# Designing a nanobody against a bacterial DUF4279 domain-containing protein

The target, a DUF4279 domain-containing protein: MNTFRFKISLRFFGSSFDPSDLSTELGIKPTRMWKAGERRTTPKGRELEGIYDESYCTFNIERHGEENLSETLERALASFGQYKDIFHRICIEGGRIEFFIGWFSVGNSGDTLPYKLMSKLAELEIDLALDVYGSNETCVETGTEEVE

The starting nanobody: EVQLVESGGGLVEAGGSLRLSCVASGLTSDLEYMAWFRQVPGQEREFVSHIRWLSGSAYYADSVKGRFTISRDNAKNAMYLQMNELKPDDTAVYYCAALYSPTSNLAKPSKYDFWGQGTQVTVSS

The predicted pose of the binder on its target:
């Protein structure tokens, strides 16, 4: 049943937080961020029209060793427990927090997310966003760059 | 440079079907979503549907759910909108759009980074 690869990021959206302050508070370097009011750009830095009307910040959540999906999430959630009040403020001000999970499989796959894990997600007000890929062929090396 | 070109619009009787295509060039691996919007003159662009580019996961506006189907072909860098059971209220210019900047509101036109020129769909009663 558990024959899939995964990649996890923690994503923050909201108009009232400063991504640099959040990064400093969490002690984690984001892979991508922008602040509400900044000029919009492509990922490569080319200017687009308009400004961001909400802030964004994303952090990579690394898998340690042979962790499965739920073990990785449990470890990440344990490290974030002390930030409950910050996460709550972001959410009540209209923001959103999610674990964005890339789920890469060949054929049928599945997993169980224990209820204690789900309870901790709810306590920290973090959604799960699952982005599920299936393949008829083995596409094992790089599942994040499928545009050709 | 990302470029999007819509095609497949036209005149169709109510209850009929059309299939729109959006052919893209210059896409990079950072592409998050592609979407269809539509616009009636004098109104703001209205969200129709979006698709998560890599997974193919789709979402629809309530007004088209069950009648329209979005799909994509990664090999051809193409997105499609199959429109069935068309109604006069579906008459609009249809636009495809590409999103590289993650957002909490995928239905808002101002969040999308690149746009096509549009294709007219007219549904006669």
């Amino acid at each position: 049943m558990n024959t899939f690869r995964f990649k996890i990021s923690l994503r923050f959206f909201g108009s009232s937080f400063d991504p640099s302050d959040l990064s400093t508070e969490l002690g984690i370097k984001p892979t991508r961020m922008w602040k509400a009011g900044e000029r919009r750009t492509t990922p490569k830095g080319r200017e687009l029209e308009g400004i961001y009307d909400e802030s964004y910040c994303t952090f990579n959540i690394e898998r340690h060793g042979e962790e499965n999906l739920s073990e990785t999430l449990e470890r990440a959630l344990a490290s974030f427990g002390q930030y409950k009040d910050i996460f709550h403020r972001i959410c009540i001000e209209g923001g959103r927090i999610e674990f964005f999970i890339g789920w890469f499989s060949v054929g049928n796959s599945g997993d169980t997310l224990p209820y204690k894990l789900m309870s901790k997600l709810a306590e920290l007000e973090i959604d799960l966003a699952l982005d599920v890929y299936g393949s008829n062929e083995t596409c094992v090396e790089t599942g994040t760059e499928e545009v050709e | 440079e990302v470029q999007l070109v819509e095609s497949g619009g036209g005149l169709v009787e109510a209850g009929g079907s059309l299939r729109l295509s959006c052919v893209a060039s210059g896409l990079t691996s950072d592409l998050e979503y592609m979407a269809w919007f539509r616009q009636v003159p004098g109104q703001e662009r209205e969200f129709v549907s979006h698709i998560r580019w890599l997974s193919g996961s789709a979402y629809y506006a309530d007004s088209v759910k069950g009648r329209f189907t979005i799909s994509r072909d990664n090999a051809k860098n193409a997105m499609y909108l199959q429109m069935n059971e068309l109604k006069p209220d579906d008459t609009a210019v249809y636009y495809c759009a590409a999103l590289y900047s993650p957002t909490s509101n995928l239905a808002k036109p101002s969040k999308y980074d690149f746009w096509g020129q549009g294709t007219q769909v007219t549904v006669s009663s």

The site combines strands carrying aromatic residues (target Phe13, Trp34, Tyr56, Phe100 and Tyr133) with a charge-rich loop from target Arg40 to Glu54. Of the nanobody's three binding loops, CDR1 lies by target Pro43, CDR2 meets target Asp131 and Tyr133, and CDR3 spans both strands and loop.

Every structure and outcome here is computed, and none is measured. Numbering runs sequentially along each chain, without an antibody scheme, and residues belong to the binder unless marked as the target's.

## The CDR2 patch and the polar contacts of CDR3

What happens when the starting design receives Ser55Tyr in CDR2 and Lys108Tyr in CDR3?

Predicted affinity falls. Ser55 hydrogen-bonds to target Asp131 and rests against target Tyr133, while Lys108 forms a salt bridge with target Asp53. Tyrosine is far bulkier than serine and lacks lysine's charge, so either mutation could be costly. The variant cannot be placed reliably, and the starting design remains the current lead.

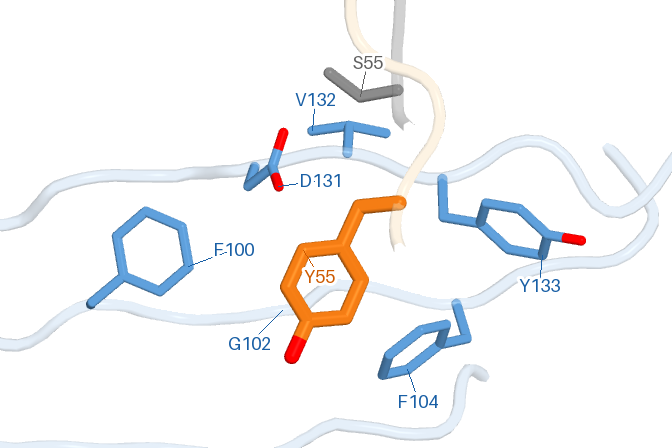
Ser55Tyr is shown near target Asp131 and Tyr133, with the old side chain gray, the new one orange and target residues blue. Each close-up shows one of several predicted models, with close polar atoms joined by dashes; the description keeps to bonds found in a majority of the models.

How does a variant with Ser29Phe in CDR1, Arg52Leu and Leu54Trp in CDR2, and Thr103Tyr in CDR3 compare?

It scores below the current lead. Ser29 has no stable partner, but Arg52 lies against target Phe100 and pairs with target Asp131, Leu54 touches target Tyr133 and Glu146, and Thr103 hydrogen-bonds to target Glu54. The new pose is uncertain, though replacing the partners of two acidic residues with more hydrophobic side chains is a plausible cost.

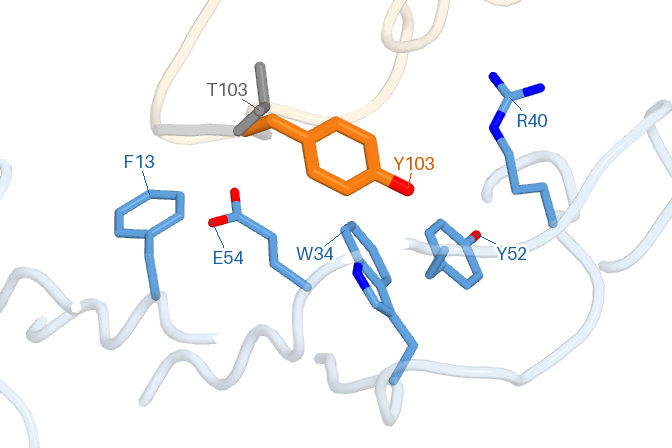
Thr103Tyr is overlaid on the earlier pose near target Phe13, Trp34 and Glu54.

What is the effect of combining Leu27Phe in CDR1, Ser55Asn in CDR2, and Tyr100Gln and Lys111Arg in CDR3?

The predicted effect is negative. Leu27 makes no lasting contact, and Ser55 is again removed from beside target Asp131. Tyr100 leans on target Pro43 with a ring that glutamine lacks. Lys111 forms salt bridges with target Asp53 and Glu54, and arginine keeps that charge in a different shape. Without a dependable pose, the cause stays open.

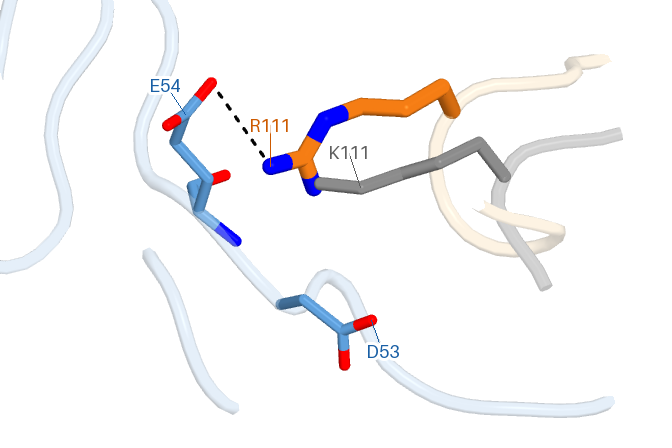
Lys111Arg is shown with target Asp53 and Glu54.

Where does a variant carrying Leu27Phe, Arg52Lys and the CDR3 mutations Ser104Asn and Ser110Asp land?

It is less likely to bind, by the model, and its placement is unresolved. Ser104 sits against target Phe13 and hydrogen-bonds to target Glu54 through both backbone and side chain, an arrangement asparagine may not fit. Lysine may also reproduce Arg52's pairing with target Asp131 poorly. Ser110 only grazes target Arg40.

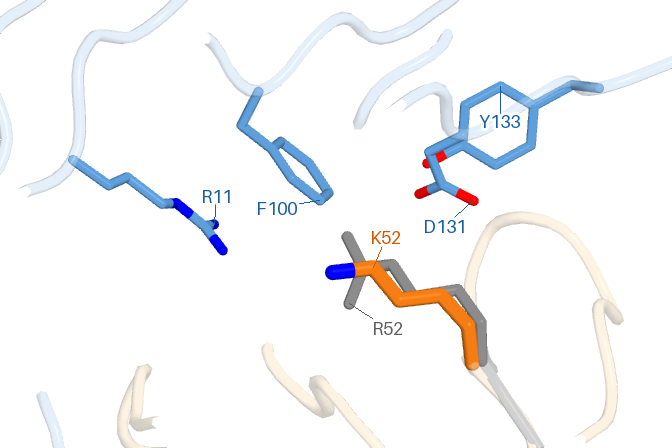
Arg52Lys is overlaid on the earlier pose near target Phe100, Asp131 and Tyr133.

## CDR1 and CDR3 along the target's loop

What do Asp30Glu in CDR1 and Tyr112Trp in CDR3 do together?

They are predicted to strengthen binding, and this variant becomes the current lead. Glu30 rests on target Pro43 as aspartate does, while Trp112 only brushes target Arg40, to which Tyr112 makes a backbone hydrogen bond. The pose shifts: Tyr100 replaces Phe114 against target Thr42, and Glu32 loses its salt bridge with target Arg11. These contacts do not readily explain the gain.

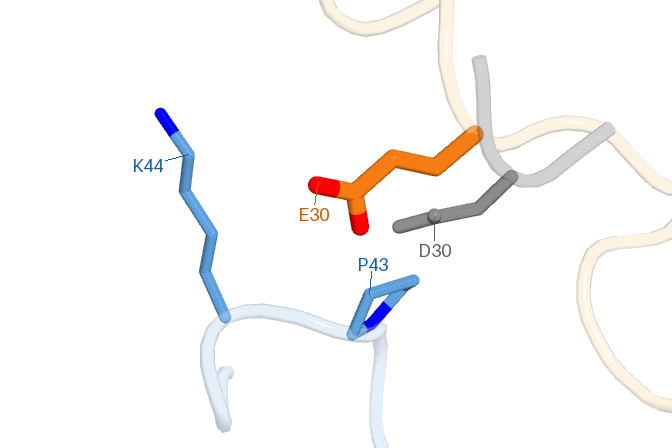
Asp30Glu is shown beside target Pro43 and Lys44.

How does the current lead respond to Glu30Leu with Ser101Ile in CDR3?

Predicted affinity falls sharply, and no trustworthy pose emerges. Ser101 lies against target Trp34, where branched isoleucine may be too bulky. Leucine also removes the negative charge that Glu30 places by target Pro43 and Lys44. Either could contribute.

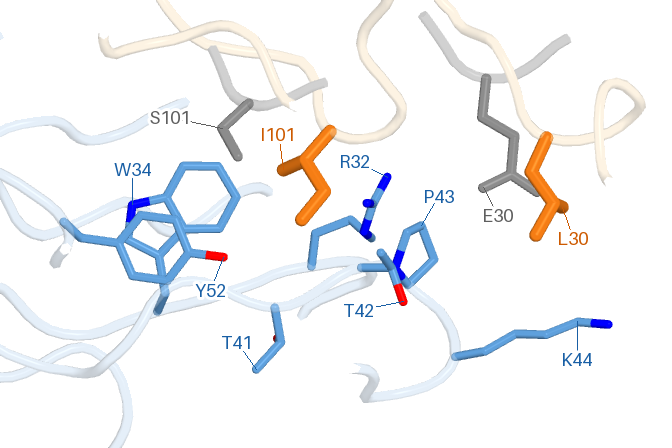
Ser101Ile and Glu30Leu are shown with target Trp34, Pro43 and Lys44.

What about Ser101Ala, paired with Leu99Tyr in the same loop?

This variant scores far below the current lead, with its geometry left uncertain. Alanine is smaller than serine, so crowding at target Trp34 cannot explain both results at position 101. The serine hydroxyl may matter, or tyrosine may fit poorly where Leu99 just reaches target Arg40.

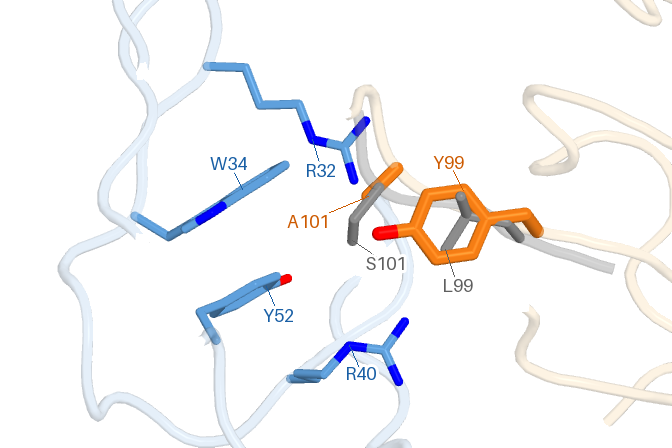
Ser101Ala and Leu99Tyr are shown with target Trp34 and Arg40.

What follows from Lys111Pro and Asp113Gln, near the end of CDR3?

The predicted effect is positive, and both mutations join the current lead. Pro111 gives up lysine's salt bridge with target Asp53 but keeps the backbone hydrogen bond to target Arg40. Gln113 trades a salt bridge with target Arg40 for packing against it, and stays on target Leu48.

Nearby, Asn105 and Ser110 gain hydrogen bonds to target Asp53, and the Ser110 backbone gains one to target Arg40. Proline restricts the backbone and may shape the loop for these bonds, though the two mutations cannot be separated here.

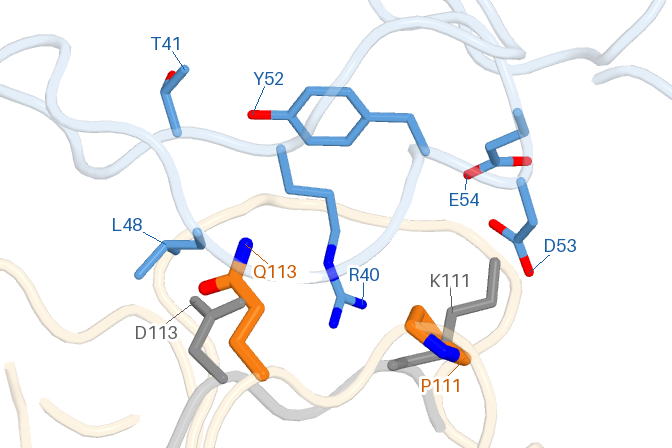
Lys111Pro and Asp113Gln are shown with target Arg40, Leu48 and Asp53.

How do Leu54Ile and Tyr100Leu fare?

The pair is predicted to weaken binding. Ile54 keeps leucine's contact with target Tyr133, but Leu100 meets target Leu48 instead of covering target Thr42 and Pro43 as tyrosine does. Framework Glu1 loses its salt bridge with target Arg46, and the hydrogen bonds from Asn105 to target Asp53 and Ser110 to target Arg40 disappear. The tyrosine ring may help seat the binder along this loop.

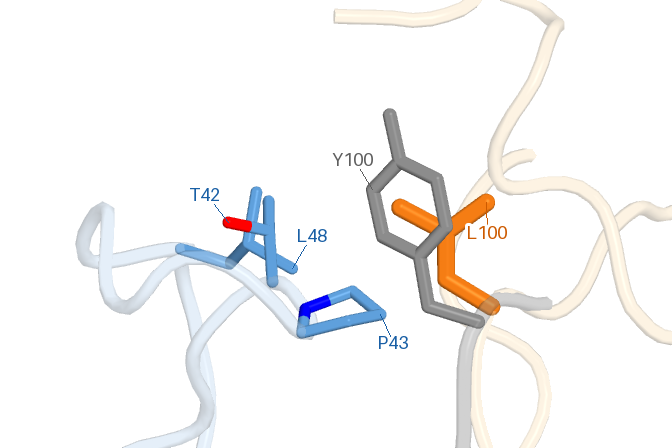
Tyr100Leu is shown with target Thr42, Pro43 and Leu48.

## CDR1 and the serines of CDR3

What comes of Gly26Met and Glu32His, both in CDR1?

By the model, the variant is much less likely to bind, and it has no well-defined pose. In the current lead, Glu32 forms a salt bridge with target Arg32, which histidine cannot keep. Gly26 has no regular partner, but glycine allows backbone shapes that methionine disfavors. The loss could therefore reflect loop shape, and does not prove that the salt bridge is needed.

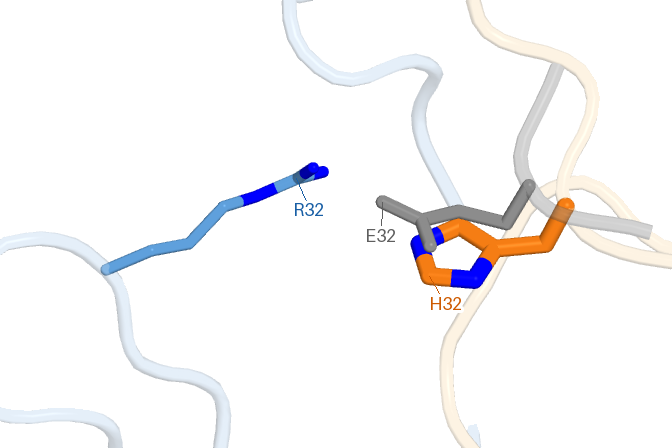
The binder's Glu32His is shown beside target Arg32.

What if Glu30Arg and Ser104Lys add positive charge to both loops?

The predicted effect is strongly negative. The new contacts cannot be read reliably, but arginine could be repelled by target Lys44, next to the proline that Glu30 touches. Lysine might seem to suit target Glu54, yet its long chain probably cannot copy serine's short-range hydrogen bonding while fitting against target Phe13.

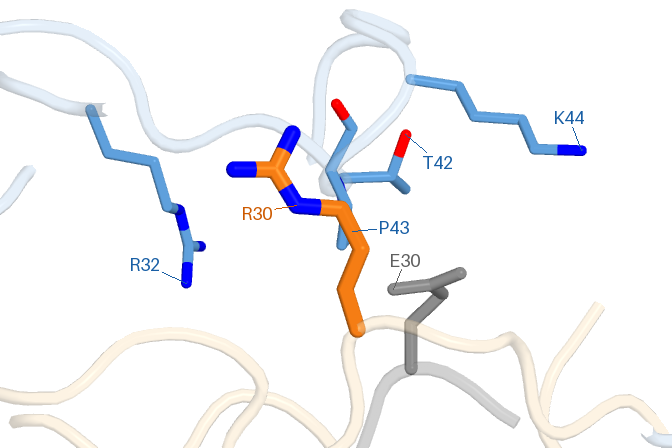
Glu30Arg is overlaid on the earlier pose near target Thr42, Pro43 and Lys44.

How does a variant with Ser101Asp and Ser104Leu compare?

It scores far below the current lead, and the model cannot settle its position. Aspartate would put a charge where Ser101 meets the ring of target Trp34, and leucine has no hydroxyl to offer target Glu54. Since only these serines change, at least one appears important.

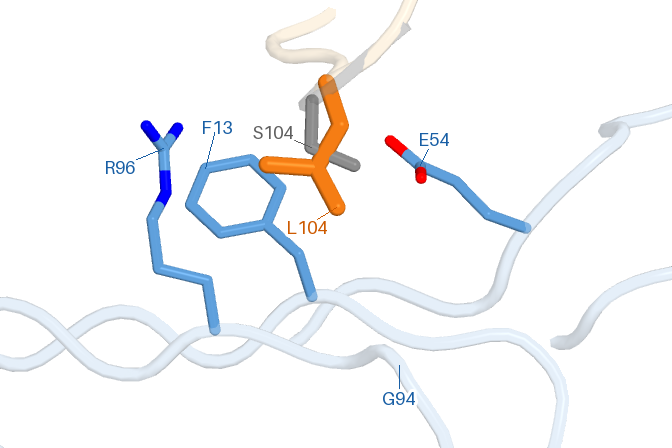
Ser104Leu is shown with target Phe13, Glu54 and Arg96.

## Around target Tyr133, Pro43 and Phe13

What happens with Leu54Arg and the reversion Gln113Asp?

Predicted affinity is essentially unchanged, and the current lead stays. Arg54 lies against target Tyr133 as leucine does. Asp113 restores the salt bridge with target Arg40, while Ser110 loses its backbone bond to that residue. Unless opposing effects cancel, both positions tolerate these changes in charge.

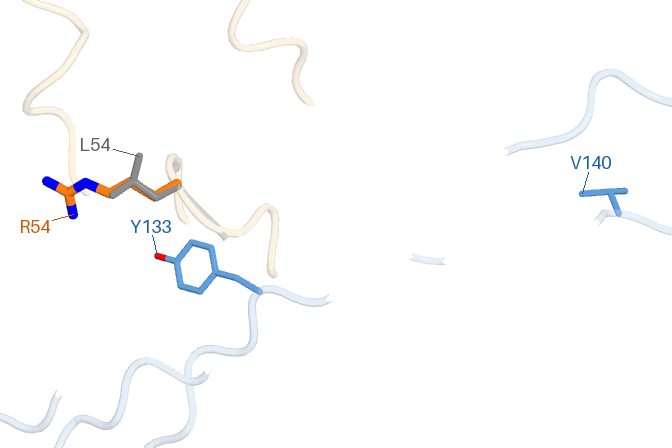
Leu54Arg is shown with target Tyr133 and Val140.

What is the result of Glu32Ile in CDR1, Leu54Lys and Ser57Met in CDR2, and Phe114Gly in CDR3?

Predicted affinity rises, and all four mutations enter the current lead. Ile32 exchanges the salt bridge with target Arg32 for packing against target Pro43 and Glu148. Lys54 stays on target Tyr133. Met57 lies across target Asp131 and Val132, where serine hardly reaches the aspartate, and Gly114 gives up phenylalanine's contact with target Leu48.

Elsewhere, Leu27 now meets target Thr42 and Arg46, and Glu30 hydrogen-bonds to target Thr42, while Tyr100 leaves target Pro43 and Asn105 loses target Asp53. Closer packing by CDR1 and CDR2 may outweigh the losses, but no single mutation can take the credit.

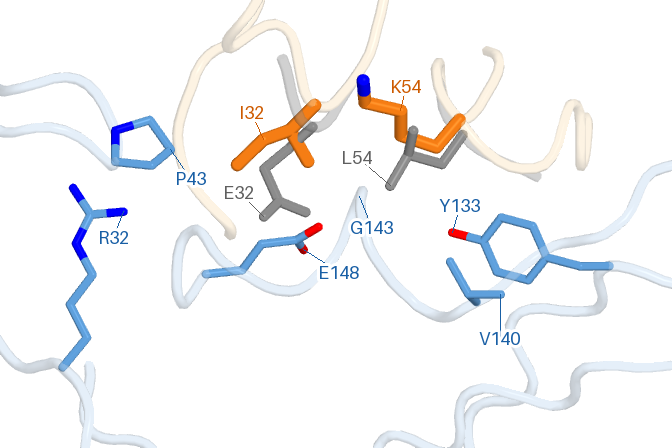
Leu54Lys and Glu32Ile are shown with target Arg32, Pro43, Tyr133 and Glu148.

How do Pro102Val, Ser104Ala, Ser110Asp and Pro111Leu, all in CDR3, affect the design?

They are predicted to weaken binding greatly, leaving no reliable pose. Pro102 nestles among target Arg11, Phe13, Trp34, Tyr56 and Glu148, and proline rings generally pack well against aromatic ones. Alanine removes the hydroxyl that Ser104 offers target Glu54. The Ser110 backbone bonds to target Arg40, which Pro111 now only skims. Removing both prolines may also loosen the loop.

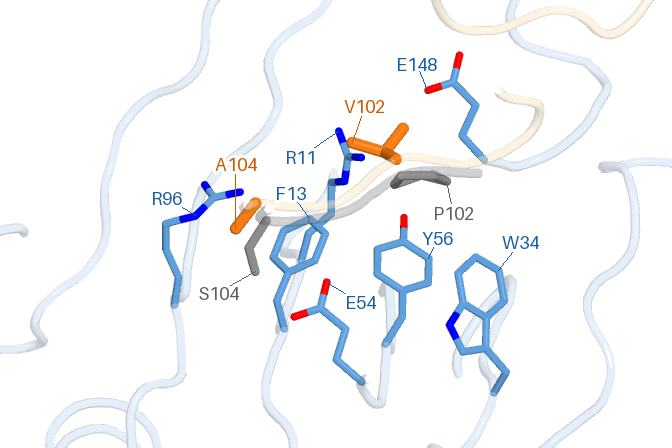
Pro102Val and Ser104Ala are overlaid on the earlier pose near target Phe13, Trp34, Glu54 and Tyr56.

What do Ile32Lys and Lys54His do?

The variant scores below the current lead and is not kept. His54 still touches target Tyr133, but Lys32 makes only glancing contact with target Pro43 and Glu148, and Arg52 loses a salt bridge with target Glu148. Isoleucine's compact nonpolar surface seems more useful here than a flexible positive charge, even with a glutamate nearby.

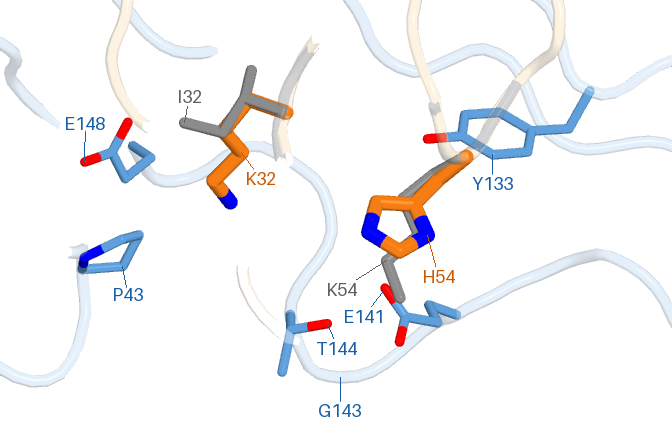
Lys54His and Ile32Lys are shown with target Pro43, Tyr133 and Glu148.

## The whole interface

The best design overall: EVQLVESGGGLVEAGGSLRLSCVASGLTSELIYMAWFRQVPGQEREFVSHIRWKSGMAYYADSVKGRFTISRDNAKNAMYLQMNELKPDDTAVYYCAALYSPTSNLAKPSPWQGWGQGTQVTVSS

It carries Asp30Glu, Glu32Ile, Leu54Lys, Ser57Met, Lys111Pro, Tyr112Trp, Asp113Gln and Phe114Gly. It scores far above the starting design, although confidence in its predicted interface is only moderate.

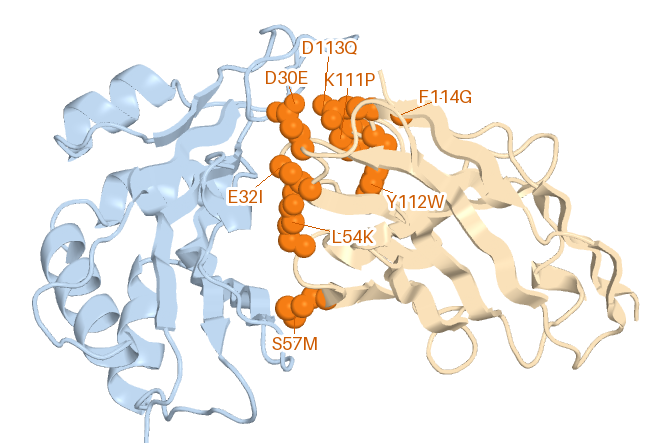
The final complex is shown with the target pale blue, the binder pale orange and the side chains that differ from the start as orange spheres.

In CDR3, the predictions favor compact residues against the target's aromatic strands: Pro102 among the rings, Ser101 on target Trp34, and the hydroxyls of Thr103 and Ser104 at target Glu54. In CDR2, they favor Arg52 and Ser55 as polar partners for target Asp131, with Met57 packing alongside. Position 54 reaches target Tyr133 with either nonpolar or long basic side chains.

Along the target's loop, the favored design packs Leu27, Ile32 and Tyr100 around target Thr42 and Pro43, with Glu30 hydrogen-bonding to target Thr42 and the backbone of target Lys44. Gln113 and the Ser110 backbone hold target Arg40. Several salt bridges appear dispensable when packing and hydrogen bonds replace them.

The predictions argue against replacing Ser101, Pro102 or Ser104, disturbing Arg52 or Ser55, losing the ring of Tyr100, or putting basic residues at positions 30 and 32. Because every variant combines mutations, these preferences are inferences, best supported at Ser101 and Ser104, where several different replacements all accompany a fall in predicted affinity.